The target is SdhE, a bacterial assembly factor that helps attach the FAD cofactor to succinate dehydrogenase. Its site is largely helical, with adjoining loops, and mixes nonpolar and charged side chains.

Target sequence: MEHDLIVNHLTKLHWACRRGMLELDVLLGNFLKEAYPGLPVEEKKIFVELLECADTDLFAWLLGQEKPAEGKFAKITEAIRCHAQSRVQL

Starting binder, an 88-residue minibinder: QRFRRESEEERERIRRRLERRFERVIRRMERLKERKREGGDEEEIRREFAEINLQFYLTVLIAQHPGFAEYFRELIEAFLRIAREVQQ

Structure prediction before any mutation:
């Protein structure tokens, strides 16, 4: 299936993470570089599916206060948010 | 030709967006402080506090992108003061 092929295609994944909005680019790009390689294959597939969602949904889930309507995205969006928090230096 | 000017305009748009996000989390934390003082539900307050903090740290992460960090020092300090008051 197309999602399985994309899981191992770093160039396409990098392109899919570039949304043209700095907030999303930073969160998704850092996660792809730093956390995605260590994910189980099943979570990698879910991340690839997440990248197919609209920018407005991604913004609401990662930067806003909305939980994903689809339960399969709950774990991965929380992982992205937690990874971003772990990078903050005050 | 226009790339340098568009890049500067884009950075200013991002800066204003980040400023609004900092102001929003500050207002949310101020309102949460008021809810706690009025005797709101402790579990709901704890959950909202964690969510506001996450939003704050996400905003700080984005603001640490080159060229923005010093613009937001006072807003960051203001948020941290209010957050400590909520924890007391």
């Amino acid at each position: 299936m197309e999602h399985d092929l994309i899981v191992n295609h770093l160039t396409k994944l990098h392109w899919a993470c570039r949304r043209g909005m700095l907030e999303l680019d930073v969160l998704l790009g850092n996660f792809l570089k730093e956390a995605y390689p260590g994910l189980p294959v099943e979570e990698k597939k879910i991340f690839v599916e997440l990248l197919e969602c609209a920018d407005t949904d991604l913004f609401a889930w990662l930067l806003g206060q909305e939980k994903p309507a689809e339960g399969k995205f709950a774990k991965i969006t929380e992982a992205i948010r937690c990874h971003a928090q772990s990078r903050v230096q005050l | 030709q226009r790339f340098r000017r568009e890049s500067e305009e884009e950075r200013e748009r991002i800066r204003r967006r980040l400023e609004r996000r900092f102001e929003r989390v500050i207002r949310r934390m101020e309102r949460l402080k008021e809810r706690k003082r009025e005797g709101g539900d402790e579990e709901e307050i704890r959950r909202e506090f964690a969510e506001i903090n996450l939003q704050f740290y996400l905003t700080v992460l984005i603001a640490q992108h080159p060229g923005f960090a010093e613009y937001f020092r006072e807003l960051i300090e203001a948020f941290l003061r209010i957050a400590r008051e909520v924890q007391q």

All structures and outcomes here come from computation, not from experiment. Each step makes replacements in the template, meaning the best binder so far.

Step 1 is Leu61→Lys, in the binder's second helix. The starting design has no reliable placement on SdhE, so its residues have no assignable contacts. In this variant, the predicted bond with the target is weaker than in the template. It also lacks a settled placement, leaving no contacts to explain the drop.

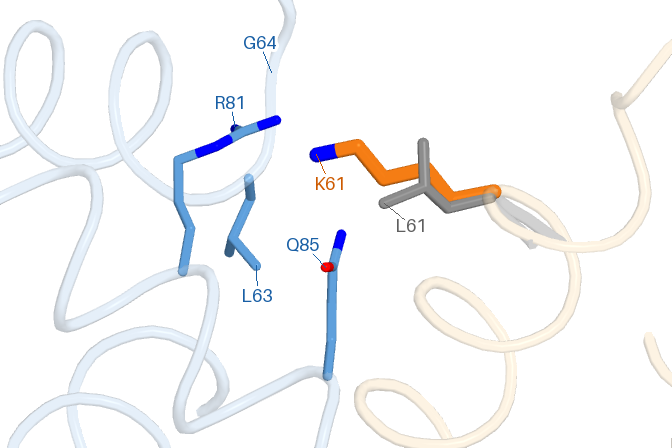
Leu61→Lys near target Leu63, Arg81 and Gln85, with the old side chain gray, the new one orange and target residues blue. These views use one predicted model apiece and draw its polar contacts as dashes; the description keeps to bonds found in a majority of the models.

Step 2 is Leu58→His/Ile76→Phe, in the second and third helices, where neither original residue has a known partner. The pair tends to worsen modelled binding. Placement remains uncertain, and the two effects cannot be separated.

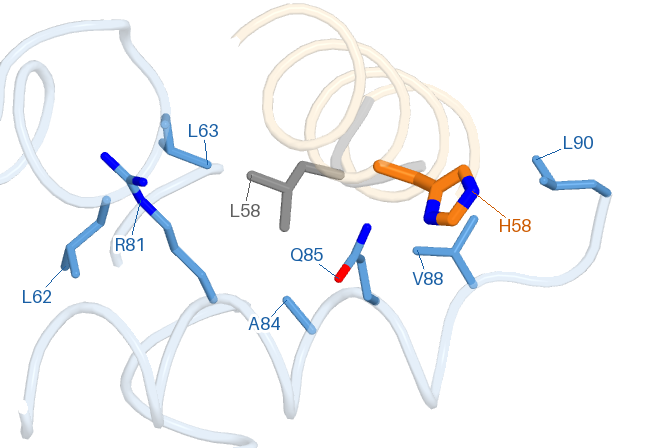
Leu58→His near target Leu62, Leu63, Arg81 and Gln85.

Step 3 is Arg28→Val/Gln55→Trp, exchanging polar residues of the first and second helices, again without known partners. Per the model, this probably impairs recognition of the target. The added nonpolar surface yields no defined interface.

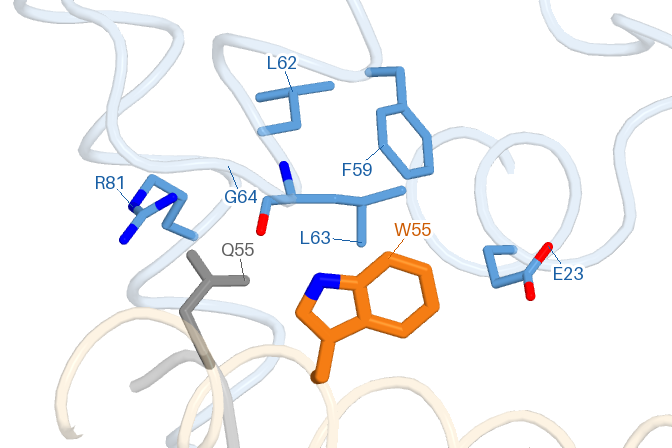
Gln55→Trp near target Phe59, Leu62, Leu63 and Arg81.

Step 4 is Arg28→Lys/Ile62→Glu, still on the unplaced starting design. Predicted engagement of the target wanes. The variant keeps one positive charge and adds a negative one, but without a dependable structure the cause stays open.

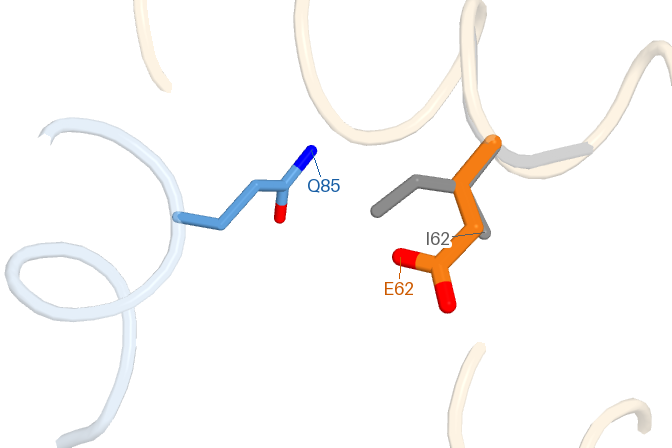
Ile62→Glu near target Gln85.

Step 5 is Leu58→Ile/Phe68→Tyr, in the second and third helices, with no established contacts beforehand. The computed bond with the target is stronger, and this variant becomes the template. A defined complex appears: Ile58 rests against target Leu27 and Arg81, and Tyr68 against target Leu22. Branched isoleucine may fit well between a leucine and arginine's aliphatic stem, though neither replacement can be credited alone.

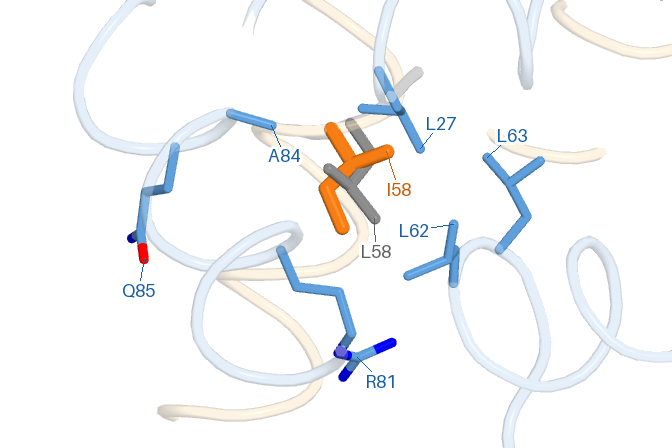
Leu58→Ile near target Leu27, Leu63 and Arg81.

Step 6 is Gln55→Met/Tyr57→Ile. Binder Gln55 hydrogen-bonds to the backbone of target Gly64, while Tyr57 lies against target Gln85, Val88 and Leu90. The pair greatly worsens modelled binding. The complex loses its definition, plausibly because methionine cannot keep that hydrogen bond and isoleucine covers less than the aromatic ring.

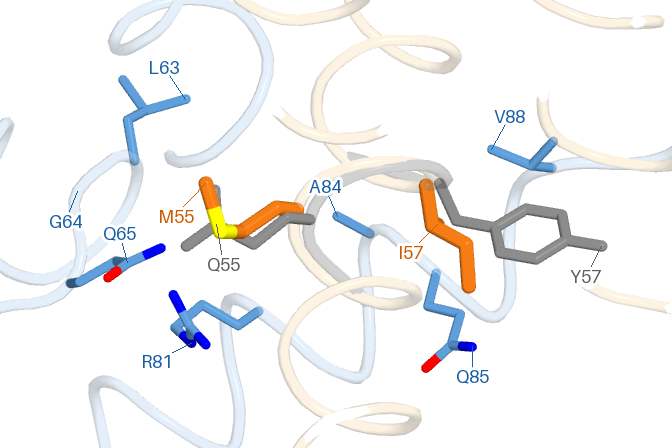
Gln55→Met/Tyr57→Ile near target Gly64, Gln85 and Val88.

Step 7 is Leu54→Gln, at a second-helix position touching target Arg81 and Gln85. Per the model, recognition is greatly enhanced, and the variant becomes the template. Gln54 keeps both contacts and hydrogen-bonds to target Glu78 and Arg81. An amide both donates and accepts hydrogen bonds, which likely suits these oppositely charged neighbors better than leucine does. Binder Ile62 also reaches target Leu27. The gain comes despite losing binder Glu51's salt bridge to Arg81 and Gln55's bond to Gly64.

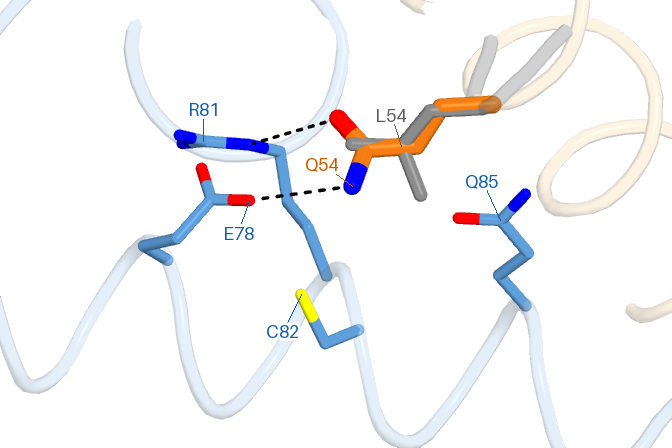
Leu54→Gln near target Glu78, Arg81 and Gln85.

Step 8 is Gln55→His/Ile58→Tyr. Binder Gln55 now only grazes target Leu62, Leu63, Gly64 and Arg81, while Ile58 sits against target Leu27 and Arg81. Predicted engagement falls sharply, and no reliable placement remains. A ring may be too bulky at 58, consistent with the histidine tried there, but both rings came with a second replacement.

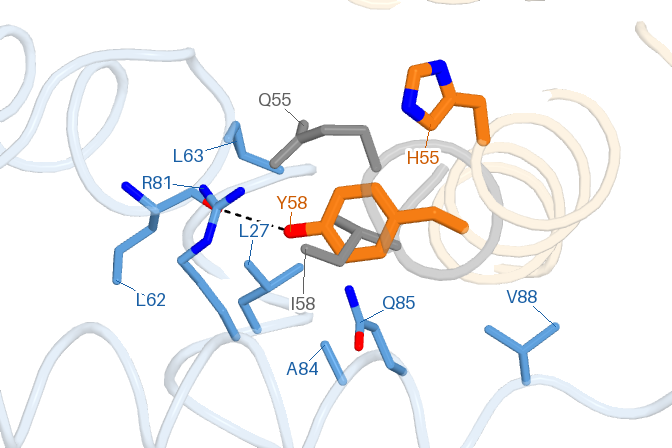
Gln55→His/Ile58→Tyr near target Leu27, Leu63 and Arg81.

Step 9 is Arg21→Leu/Tyr57→Arg. Binder Arg21, in the first helix, leans on target Leu63 and hydrogen-bonds to its backbone; Tyr57 covers target Gln85, Val88 and Leu90. The predicted bond with the target is weaker than in the template. Leu21 hardly reaches Leu63. Arg57 touches Gln85 and Val88 and bonds to their backbones, but gives up Leu90.

Elsewhere, binder Gln55 gains hydrogen bonds and Arg17 meets target Met21, while binder Ile62 and Leu80 lose target Leu27 and Leu90, respectively. The new contacts apparently fail to make up for the lost ones.

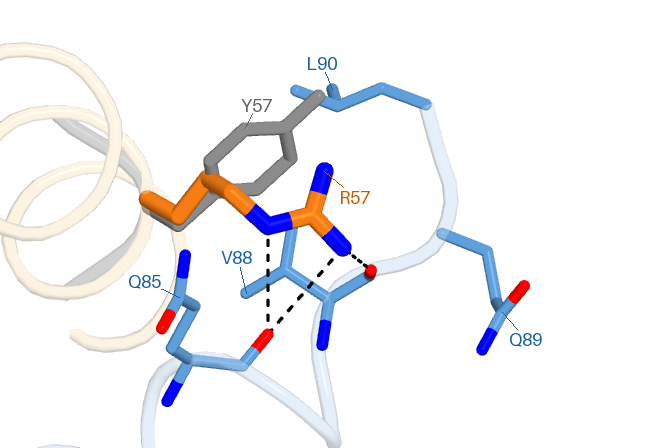
Tyr57→Arg near target Gln85, Val88 and Leu90.

Step 10 is Arg17→His/Tyr57→Arg. Binder Arg17 forms a salt bridge with target Glu23, and Tyr57 sits as before. This pair greatly worsens modelled binding. The shorter, mostly neutral His17 only brushes target Leu22 and Glu23, and Arg57 bonds to target Gln85 but again misses Leu90. Among other shifts, binder Arg21 leaves target Leu63 to pair with Glu23. That rearrangement may help explain why the drop exceeds the previous step's.

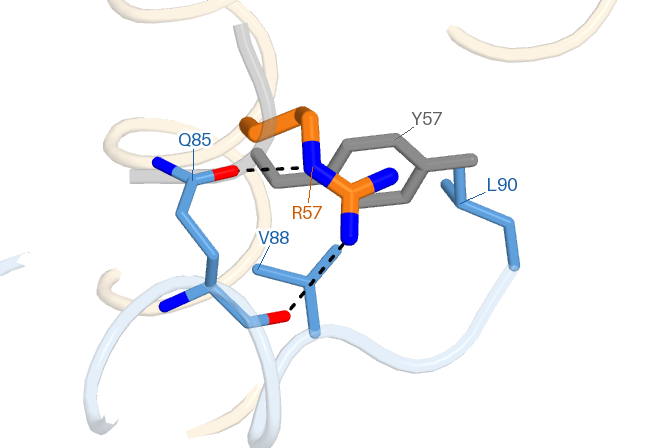
Tyr57→Arg beside target Gln85, Val88 and Leu90.

Step 11 is Arg28→Asn/Ile62→Asp. Binder Arg28 lightly touches target Gln65, whereas Ile62 nestles against target Leu22, Glu23 and Leu27. Per the model, recognition is severely impaired. The binder has no dependable placement. Aspartate is the likelier cause, since it would put a negative charge among leucines and beside a glutamate, although it is not tested alone.

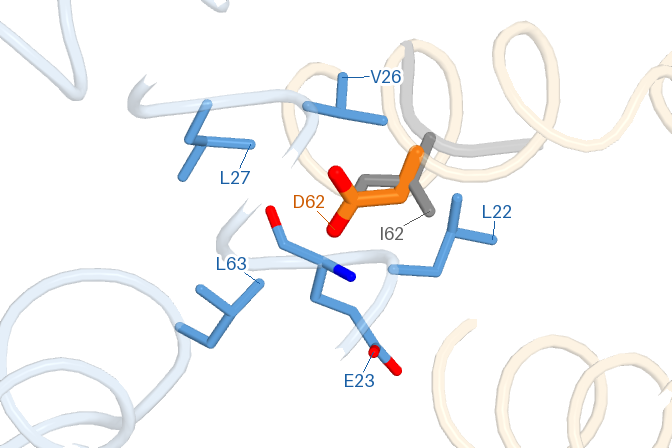
Ile62→Asp near target Leu22, Glu23, Val26 and Leu27.

Step 12 is Val60→Ile/Tyr68→Leu. Binder Val60 contacts target Val88, and Tyr68 contacts target Leu22. Predicted engagement intensifies, and the variant becomes the template. The longer Ile60 reaches target Leu90 as well as Val88. Leu68 makes no lasting contact, but binder Pro66 now meets target Leu22 and His65 meets target Val26. Either the extra reach or the resettling near Leu22 could account for the gain.

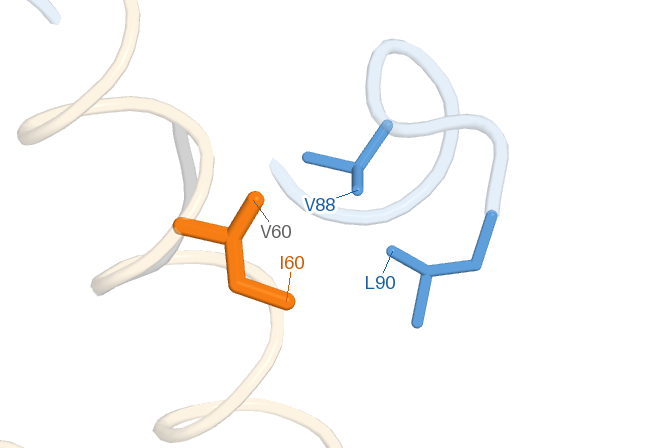
Val60→Ile near target Val88 and Leu90.

Step 13 is Asp41→Ser, in a binder loop with no persistent target contact. The computed bond is about as strong as in the template, which is retained. Serine also stays clear of the target, so this charge probably matters little.

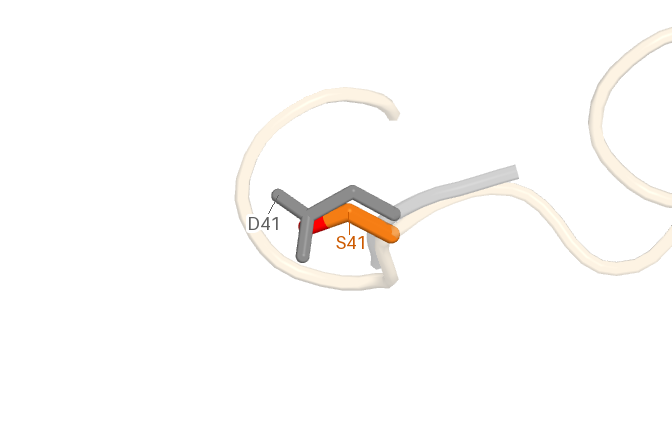
Asp41→Ser, with no target residue close enough to draw.

Step 14 is Ile62→Val, at the position against target Leu22, Glu23 and Leu27. It tends to worsen modelled binding. Valine keeps Leu22 and Glu23 but falls short of Leu27, and binder Gln54 loses a hydrogen bond to target Gln85. Nonpolar character alone seems insufficient here, and length counts too.

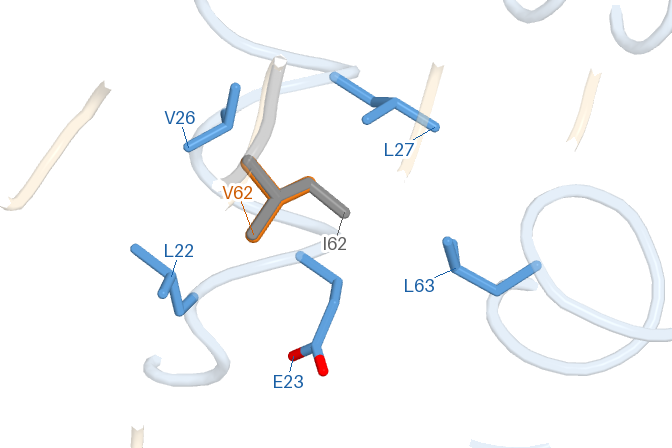
Ile62→Val near target Leu22, Glu23 and Leu27.

Step 15 is Leu61→Val. Binder Leu61 spans target Val26, Ala84, Arg87 and Val88. Per the model, the replacement probably impairs recognition. Val61 retains only Arg87 and Val88, while binder Gln54 loses its bond to target Gln85 and Ile62 loses target Leu27. The shorter side chain likely underfills the space between the target helices.

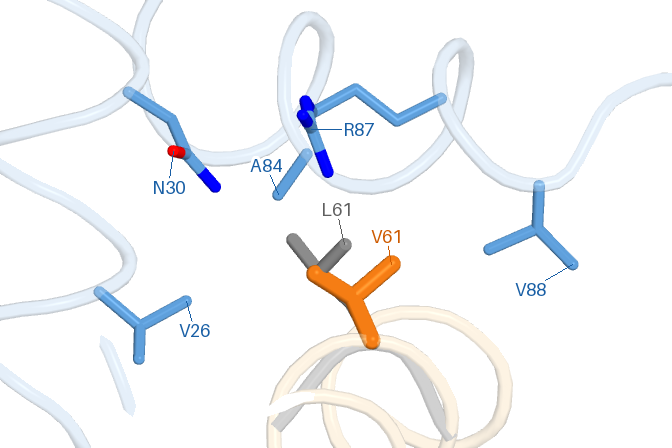
Leu61→Val near target Val26, Ala84, Arg87 and Val88.

Step 16 is Leu18→Asn, at a first-helix position that makes no stable contact with SdhE. Predicted engagement drops steeply, and the placement becomes uncertain. Interface contacts do not explain this. Leu18 may support the binder's own fold, which polar, helix-disfavoring asparagine could disturb.

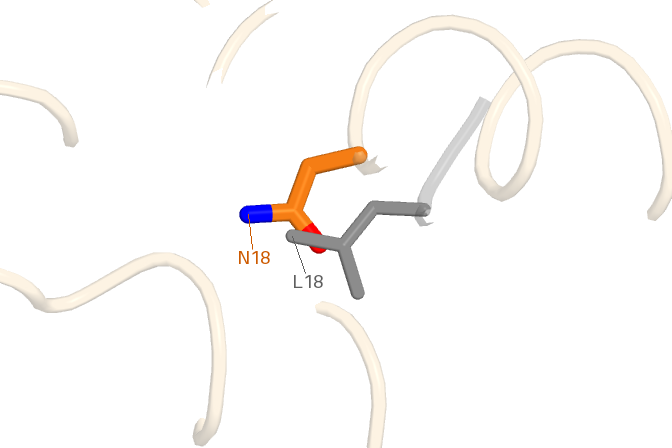
Leu18→Asn, with no target residue close enough to draw.

The best design is the template from step 12, carrying Leu54→Gln/Leu58→Ile/Val60→Ile/Phe68→Leu relative to the start. Its predicted binding is far better than the starting design's, and its modelled interface is well defined.

Final sequence: QRFRRESEEERERIRRRLERRFERVIRRMERLKERKREGGDEEEIRREFAEINQQFYITILIAQHPGLAEYFRELIEAFLRIAREVQQ

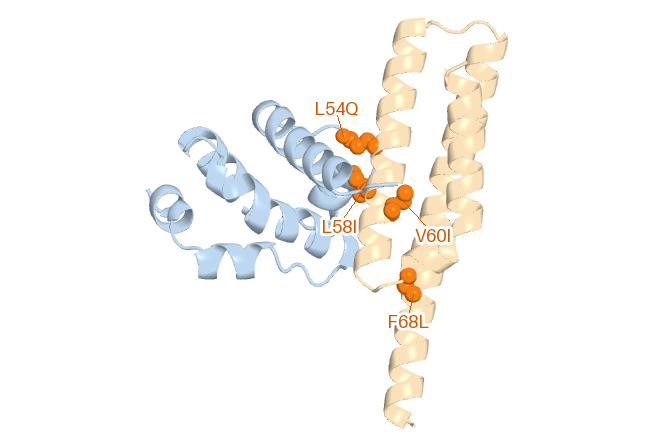
The final complex, with the target pale blue, the binder pale orange and side chains that differ from the start as orange spheres.

The predictions favor a binder whose second helix carries most of the interface with well-sized nonpolar side chains. Leu61 spans target Val26, Ala84, Arg87 and Val88, and Ile62 reaches target Leu22 and Leu27; valine is too small at either position. On evidence from paired replacements, isoleucine suits 58, against target Leu27 and Arg81, and tyrosine at 57 and isoleucine at 60 suit target Val88 and Leu90.

Polar groups are favored where they find partners. The clearest case is binder Gln54, facing target Glu78, Arg81 and Gln85. The best design also keeps Arg17 paired with target Glu23, and Arg21 and Gln55 bonded to the backbones of target Leu63 and Leu62, respectively.

The predictions argue against shortening 61 or 62 and against asparagine at 18, even though that position makes no steady target contact. More tentatively, they disfavor charges at 57, 61 or 62 and rings at 55 or 58.